# A minibinder against a peptidase M17 N-terminal domain

A tyrosine on a β-strand sat at the centre of this site, offering the binder both its backbone and its ring. The target was a peptidase M17 leucyl aminopeptidase N-terminal domain-containing protein from Bdellovibrionota, and the design was an 87-residue minibinder.

Target sequence: MGTYKADSPSEKSVDSRIHSLDVDADRALFTGEVQGLAVTFFENERPLAGLAGLLDWRFQGVISDYLREGAITGAAGQCAYIPITRNGIIYHLILAGAGESSAPGQRTKVPAETWKVLQKNLSSLKLKKIGISRRDFGDFTDDLLSKHMKGVPLWIVH

Starting design: SKEVSRLADELERLLEEGADLDTQIEVFEEILKHMKKPVPPGPGGLIMIFRDPELAEHHAENVKNFPEEDVVEFLKNFVKAVKEQQQ

A model of the two together, with the target as the first chain:
């Protein structure tokens, strides 16, 4: 710790837009603690794995259907918004294409292009209470998230 | 359908005339209430999936939140795609 935080008295200036929930992403979504989730998906991951795979299963294969139709692919910089209605509730899924993963199921570094496109689209969509899983996006730090997603309120989930 | 074709012609006219954005978005919303097919990427390149007509108003509000130049470019491409589907 060469530079202690006392030299940066405003280190919490963006914390008001970044929140944390001590709960798994899918539970947060289905209990209503968040209204939607931003999730990664990859060009070389078939079947879908990770959080996208879990949500695909929970939503009866809807994401896989769009993959089969060719509507989405997972290419880096691709972003898709899929609202899903179940029992009168709208679940907001934002799929962030992260390109090719090193291996199926691996969740490591998300490309800078993916972050940039996600920030741009979420800023315009202005959706409420969107969660983001730290593990799904490669174990980002709060500082990294704040820098990439400036101006976008987000709820960090597991 | 005949209604989708008529609405697409109306939106095209509004775009050519430079009508206000709110009017363009209202016609866009009405088209979505009758459409079930995929369309080109949304404004700013966002892929929007218009599968549920009951979400038409929700989608129209989301599109309107984008920068106006992105919305107009999207609507021009959207009208073109819709008219091609009706041929």
């Amino acid at each position: 710790m060469g530079t202690y935080k006392a030299d940066s008295p405003s280190e919490k200036s963006v914390d008001s837009r970044i929140h944390s929930l001590d709960v798994d992403a899918d539970r947060a979504l289905f209990t209503g603690e968040v209204q939607g989730l931003a999730v990664t998906f990859f060009e070389n991951e078939r079947p879908l794995a990770g959080l996208a795979g879990l949500l695909d299963w929970r939503f009866q294969g809807v994401i896989s259907d769009y993959l089969r139709e060719g509507a989405i692919t997972g290419a880096a910089g691709q972003c898709a918004y899929i609202p899903i209605t179940r029992n009168g509730i709208i679940y907001h899924l934002i799929l962030a294409g992260a390109g090719e993963s090193s291996a199926p199921g691996q969740r490591t570094k998300v490309p800078a292009e993916t972050w940039k496109v996600l920030q741009k689209n979420l800023s315009s969509l202005k959706l409420k209470k969107i969660g983001i899983s730290r593990r799904d996006f490669g174990d980002f730090t709060d500082d990294l998230l704040s820098k990439h997603m400036k101006g976008v309120p987000l709820w960090i989930v597991h | 359908s005949k209604e989708v074709s008529r609405l697409a012609d109306e939106l095209e006219r509004l775009l050519e005339e430079g009508a206000d954005l709110d009017t363009q978005i209202e016609v866009f919303e009405e088209i979505l209430k009758h459409m079930k097919k995929p369309v080109p990427p949304g404004p700013g390149g966002l892929i929007m999936i218009f599968r549920d007509p009951e979400l038409a108003e929700h989608h129209a509000e989301n599109v309107k939140n984008f920068p106006e130049e992105d919305v107009v470019e999207f609507l021009k491409n959207f009208v073109k795609a819709v008219k091609e589907q009706q041929q």

The binder's strand paired through I47 with the backbone of target C79 and Y81, while its third helix and neighbouring loops covered target P83 and S124 to K126. Each mutant was compared with the template, meaning the best design at that point. All structures and binding effects here were computed and would need experiments to confirm them.

## The loops and helix around the paired strand

R51L, in the loop after the binder's strand, left predicted affinity about level and was not kept. Leucine gave up the arginine's salt bridge to target E69 but still lay against target Y66, suggesting that the charge pair added little.

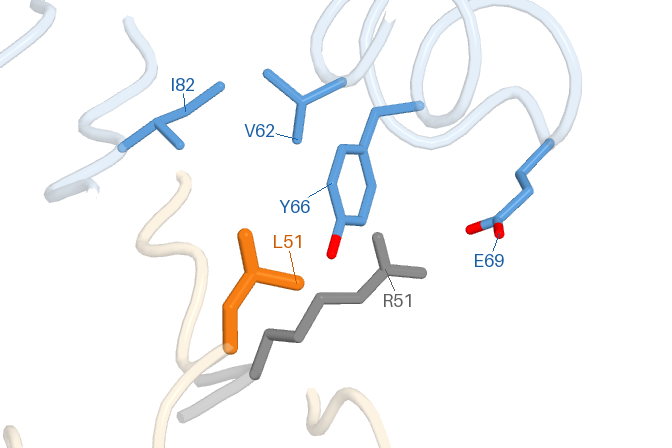
R51L near target Y66 and E69, with the old side chain in gray, the new one in orange and target residues in blue. The close-ups each come from a single predicted structure, whose polar contacts are dashed; the text counts only contacts that most of the models share.

F66T, in the loop after the third helix, had a strongly negative predicted effect. The phenylalanine had rested on target S124 and L125, and the mutant could not be placed reliably on the target. A small polar side chain probably could not replace the ring's nonpolar surface.

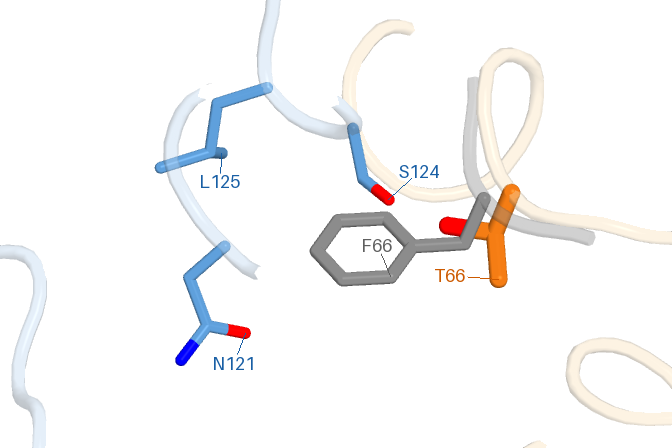
F66T, laid onto the earlier design's pose, beside target N121, S124 and L125.

With H58F, in the third helix, the modelled interface deteriorated. Histidine had hydrogen-bonded to target Y81 and touched P83. Phenylalanine reached target Y81, P83 and H92, but its ring cannot form that bond, and the wider contact apparently did not compensate.

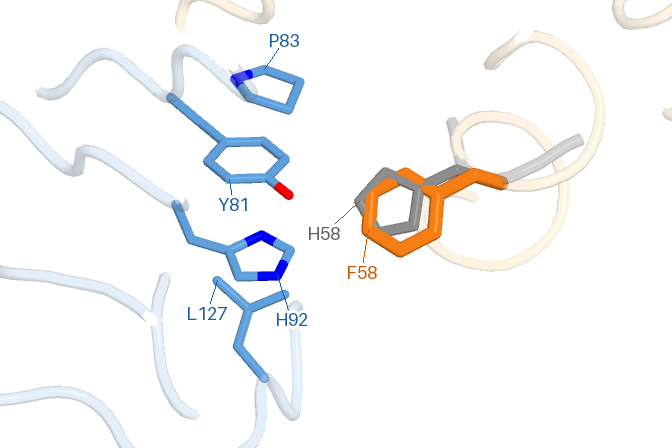
H58F among target Y81, P83 and H92.

L46V, just before the binder's strand, was expected to reduce affinity. Leucine had spanned target C79, A80 and Y81 on the strand and N121 and L125 on a helix. Valine, a carbon shorter, lost target Y81 and L125, so reach seemed to matter as well as hydrophobicity.

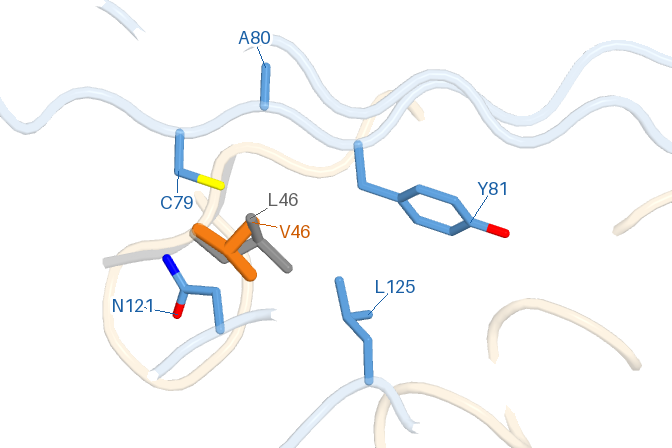
L46V with target C79, A80, Y81, N121 and L125.

With H59F, in the third helix, the modelled interface improved, and this mutant became the template. Histidine had touched target P83, whereas phenylalanine had no consistent partner. Binder R51 traded its salt bridge for a hydrogen bond to target Y66. Binder I49 gained a backbone bond to target Y81, but so had it in R51L, H58F and L46V, leaving the improvement without a clear explanation.

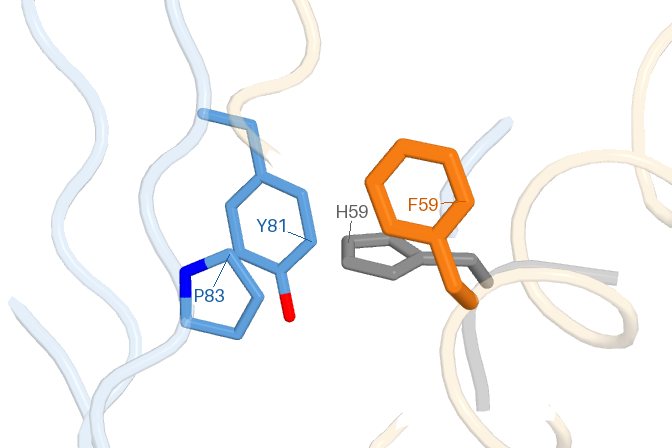
H59F beside target Y81 and P83.

## The strand, its flanks and the supporting helices

Together, L46S, I47M, I49W and N62V were expected to reduce affinity sharply. Serine only grazed target N121, giving up the leucine's broad contact, and valine lost the asparagine's hydrogen bond to target Y81. On the strand, methionine lost the backbone bond to target C79, while tryptophan left target I82 and spread over A71, I72 and A80. The loss at binder position 46 was a plausible contributor, though no edit was isolated.

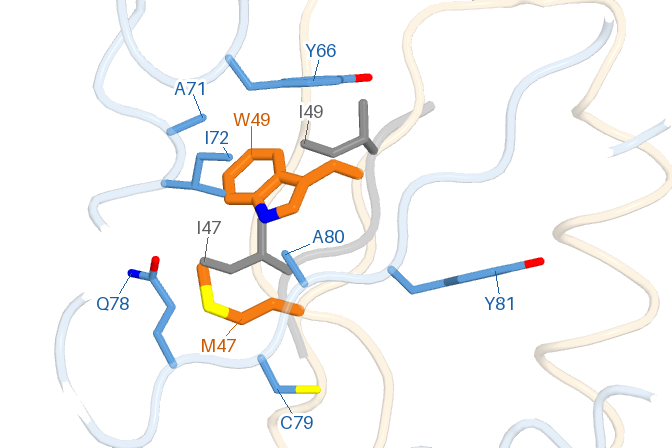
I47M and I49W facing target Y66, A71, I72 and Q78 to Y81.

The predicted effect of R13K, M35L, R51P and A81K was negative. Of these binder positions, only 51 had steadily contacted the target. Arginine had lain against target V62 and Y66 and hydrogen-bonded to the latter, whereas proline merely brushed target Y66 and P83. Lost packing or a constrained loop may have been responsible, but the other edits could not be excluded.

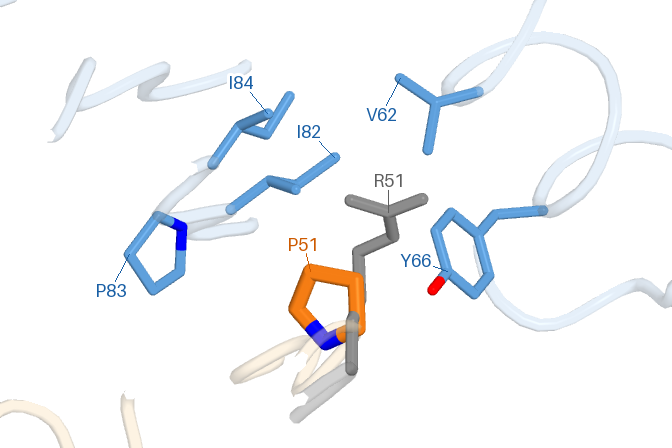
R51P near target V62, Y66 and P83.

K2E, in the first helix, was neutral for predicted affinity, and the template stayed. Neither side chain had a lasting target contact, consistent with a charge reversal away from the interface.

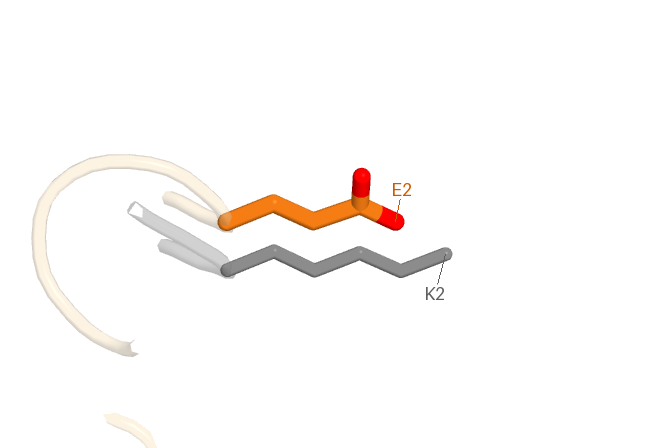
K2E, with no target residue close enough to be drawn.

N62L, in the third helix, made no appreciable difference to predicted binding and was not carried forward. Asparagine had hydrogen-bonded to target Y81 and touched L125, and leucine made nonpolar contact with both. Packing may have roughly offset the lost bond.

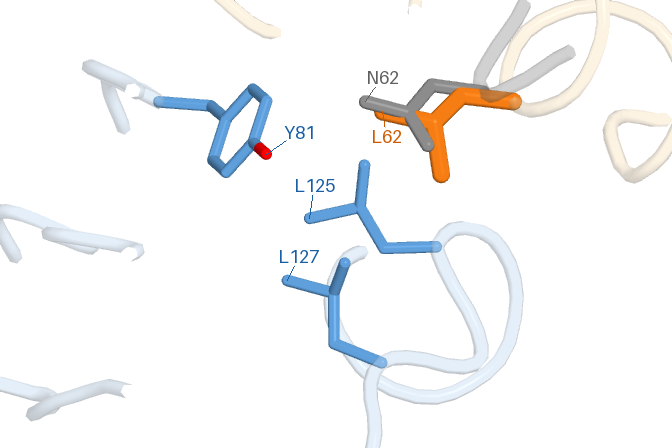
N62L beside target Y81, L125 and L127.

With L46Q, the modelled interface deteriorated severely. Glutamine kept only target N121 from the leucine's partners, and binder M48 lost contact with target Y81. Glutamine has ample length, so its polar amide was probably a poor match for this largely nonpolar patch.

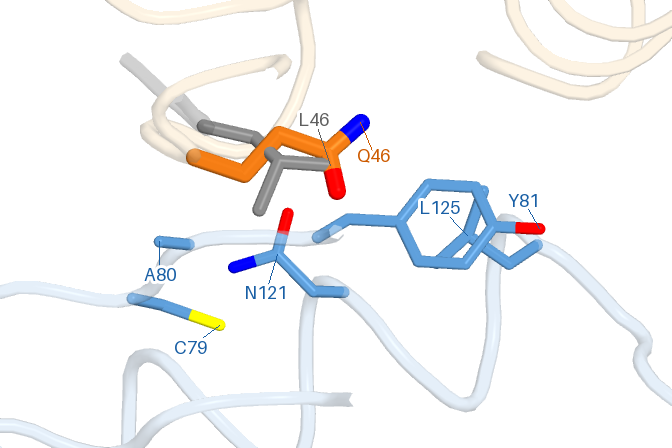
L46Q with target C79 to Y81, N121 and L125.

I47F, on the binder's strand, had a large negative predicted effect. Phenylalanine retained the backbone pairing and the isoleucine's contacts with target I72, Q78 and A80, and added A71. Binder R51 lost its hydrogen bond to target Y66, but that had been tolerated in N62L. The contacts did not explain the drop, although a bulky ring may have fitted less well than a compact, β-branched side chain.

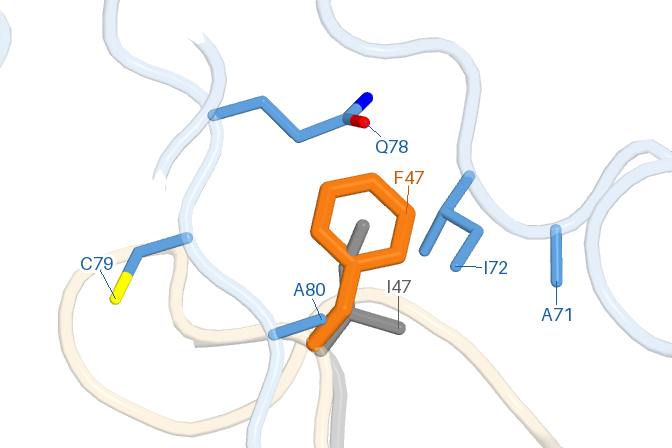
I47F against target A71, I72, Q78 and A80.

## The loop before the strand and the face around target Y81

P40A, in the loop leading to the binder's strand, was expected to enhance affinity and joined H59F in the template. Neither residue held a target contact. Elsewhere, binder F50, H58 and F59 gained contact with target P83, I90 and Y81, respectively, while binder M48 left target Y81 and the hydrogen bonds from binder R51 and H58 disappeared. Removing proline's constraint may have let the binder settle differently.

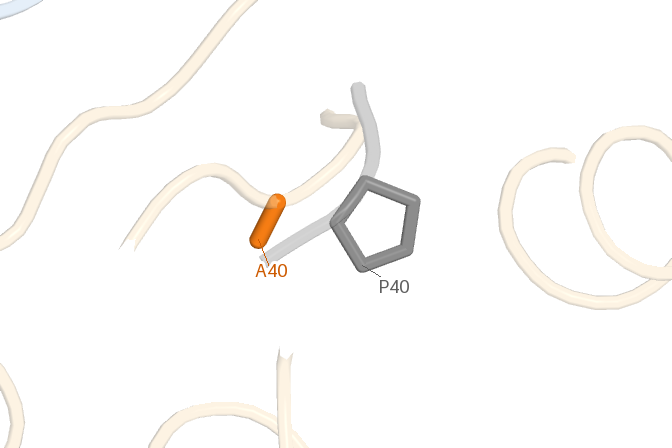
P40A, with no target residue near enough to be shown.

For M35L, P41V, F50M and N62I, the predicted effect was positive, and all four entered the template. Binder N62 had no stable contact in the preceding template, whereas isoleucine lay against target Y81 and L125. Binder positions 35 and 41 stayed off the target, and methionine gave up the phenylalanine's contact with target P83. Binder M48 returned to target Y81, and binder R51 and D52 hydrogen-bonded to target Y66 and T85, respectively. The isoleucine's nonpolar packing may have helped, but the gain belonged to the set.

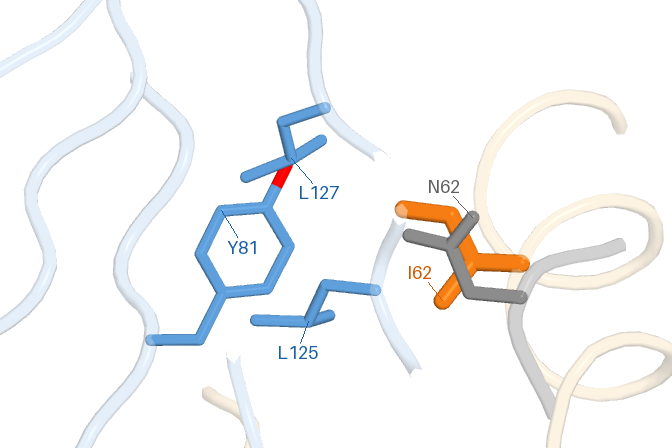
N62I, with the old binder laid onto the new pose, beside target Y81, L125 and L127.

The combination of L46V, M48V, L55F and I62M made the modelled interface deteriorate greatly. Binder V46 again fell short of target Y81 and L125, and M62 left those same residues for target L127. Binder V48 kept its contact with target Y81, and binder F55 added that tyrosine to target P83 and I90. Since L46V had been unfavorable alone, it probably accounted for part of the loss.

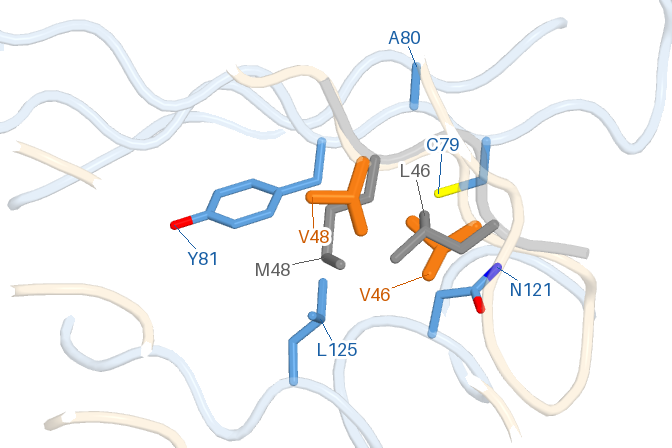
L46V and M48V with target C79 to Y81, N121 and L125.

I47W, I49R, F59M and N65D were expected to reduce affinity by a wide margin. Tryptophan preserved the strand pairing and hydrogen-bonded to the backbone of target A71, but left Q78. Arginine stayed on target Y66 and lost I82, methionine kept target Y81 and lost P83, and aspartate scarcely reached target K126 despite its opposite charge. Binder R51 also came away from target Y66. Thinner packing was a plausible cause, though no single edit could be blamed.

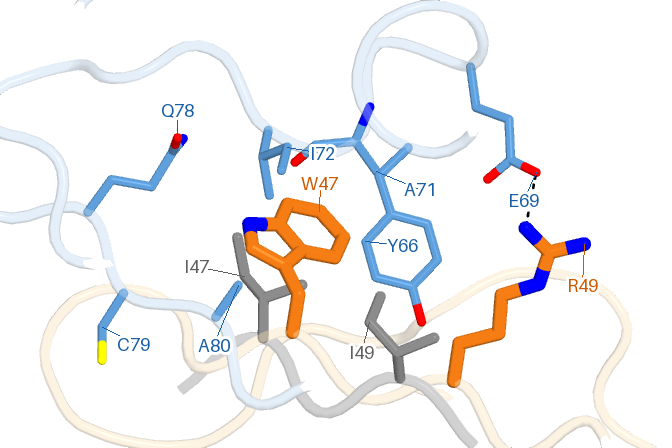
I47W and I49R facing target Y66, A71, I72 and Q78 to A80.

## The whole interface

The best design carried M35L, P40A, P41V, F50M, H59F and N62I. Its interface was modelled with confidence and was predicted to be greatly improved over the start.

Final design: SKEVSRLADELERLLEEGADLDTQIEVFEEILKHLKKPVAVGPGGLIMIMRDPELAEHFAEIVKNFPEEDVVEFLKNFVKAVKEQQQ

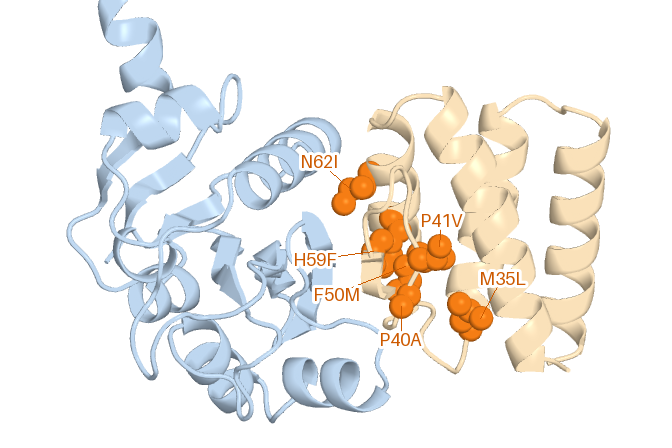
The final complex, with the target in pale blue, the binder in pale orange and side chains that differ from the start as orange spheres.

The predictions favored a binder strand paired with target C79 and Y81, with isoleucines at binder positions 47 and 49 covering target I72, A80, Y66 and I82. They also favored leucine at binder position 46, long and nonpolar enough to bridge the target's strand and helix, and phenylalanine at binder position 66 against target S124 and L125.

Around target Y81, the preferred binder residues were a hydrogen-bonding H58, an aromatic F59 and, as part of a combination, an aliphatic I62. Binder L55 covered target P83 and I90, and position 51 appeared to need contact with target Y66 more than a charge. The predictions argued against shorter or polar residues at binder position 46, aromatic bulk at 47, phenylalanine at 58 and threonine at 66. Proline at 51 and tryptophan or arginine at 49 were suspect, but appeared only alongside other edits.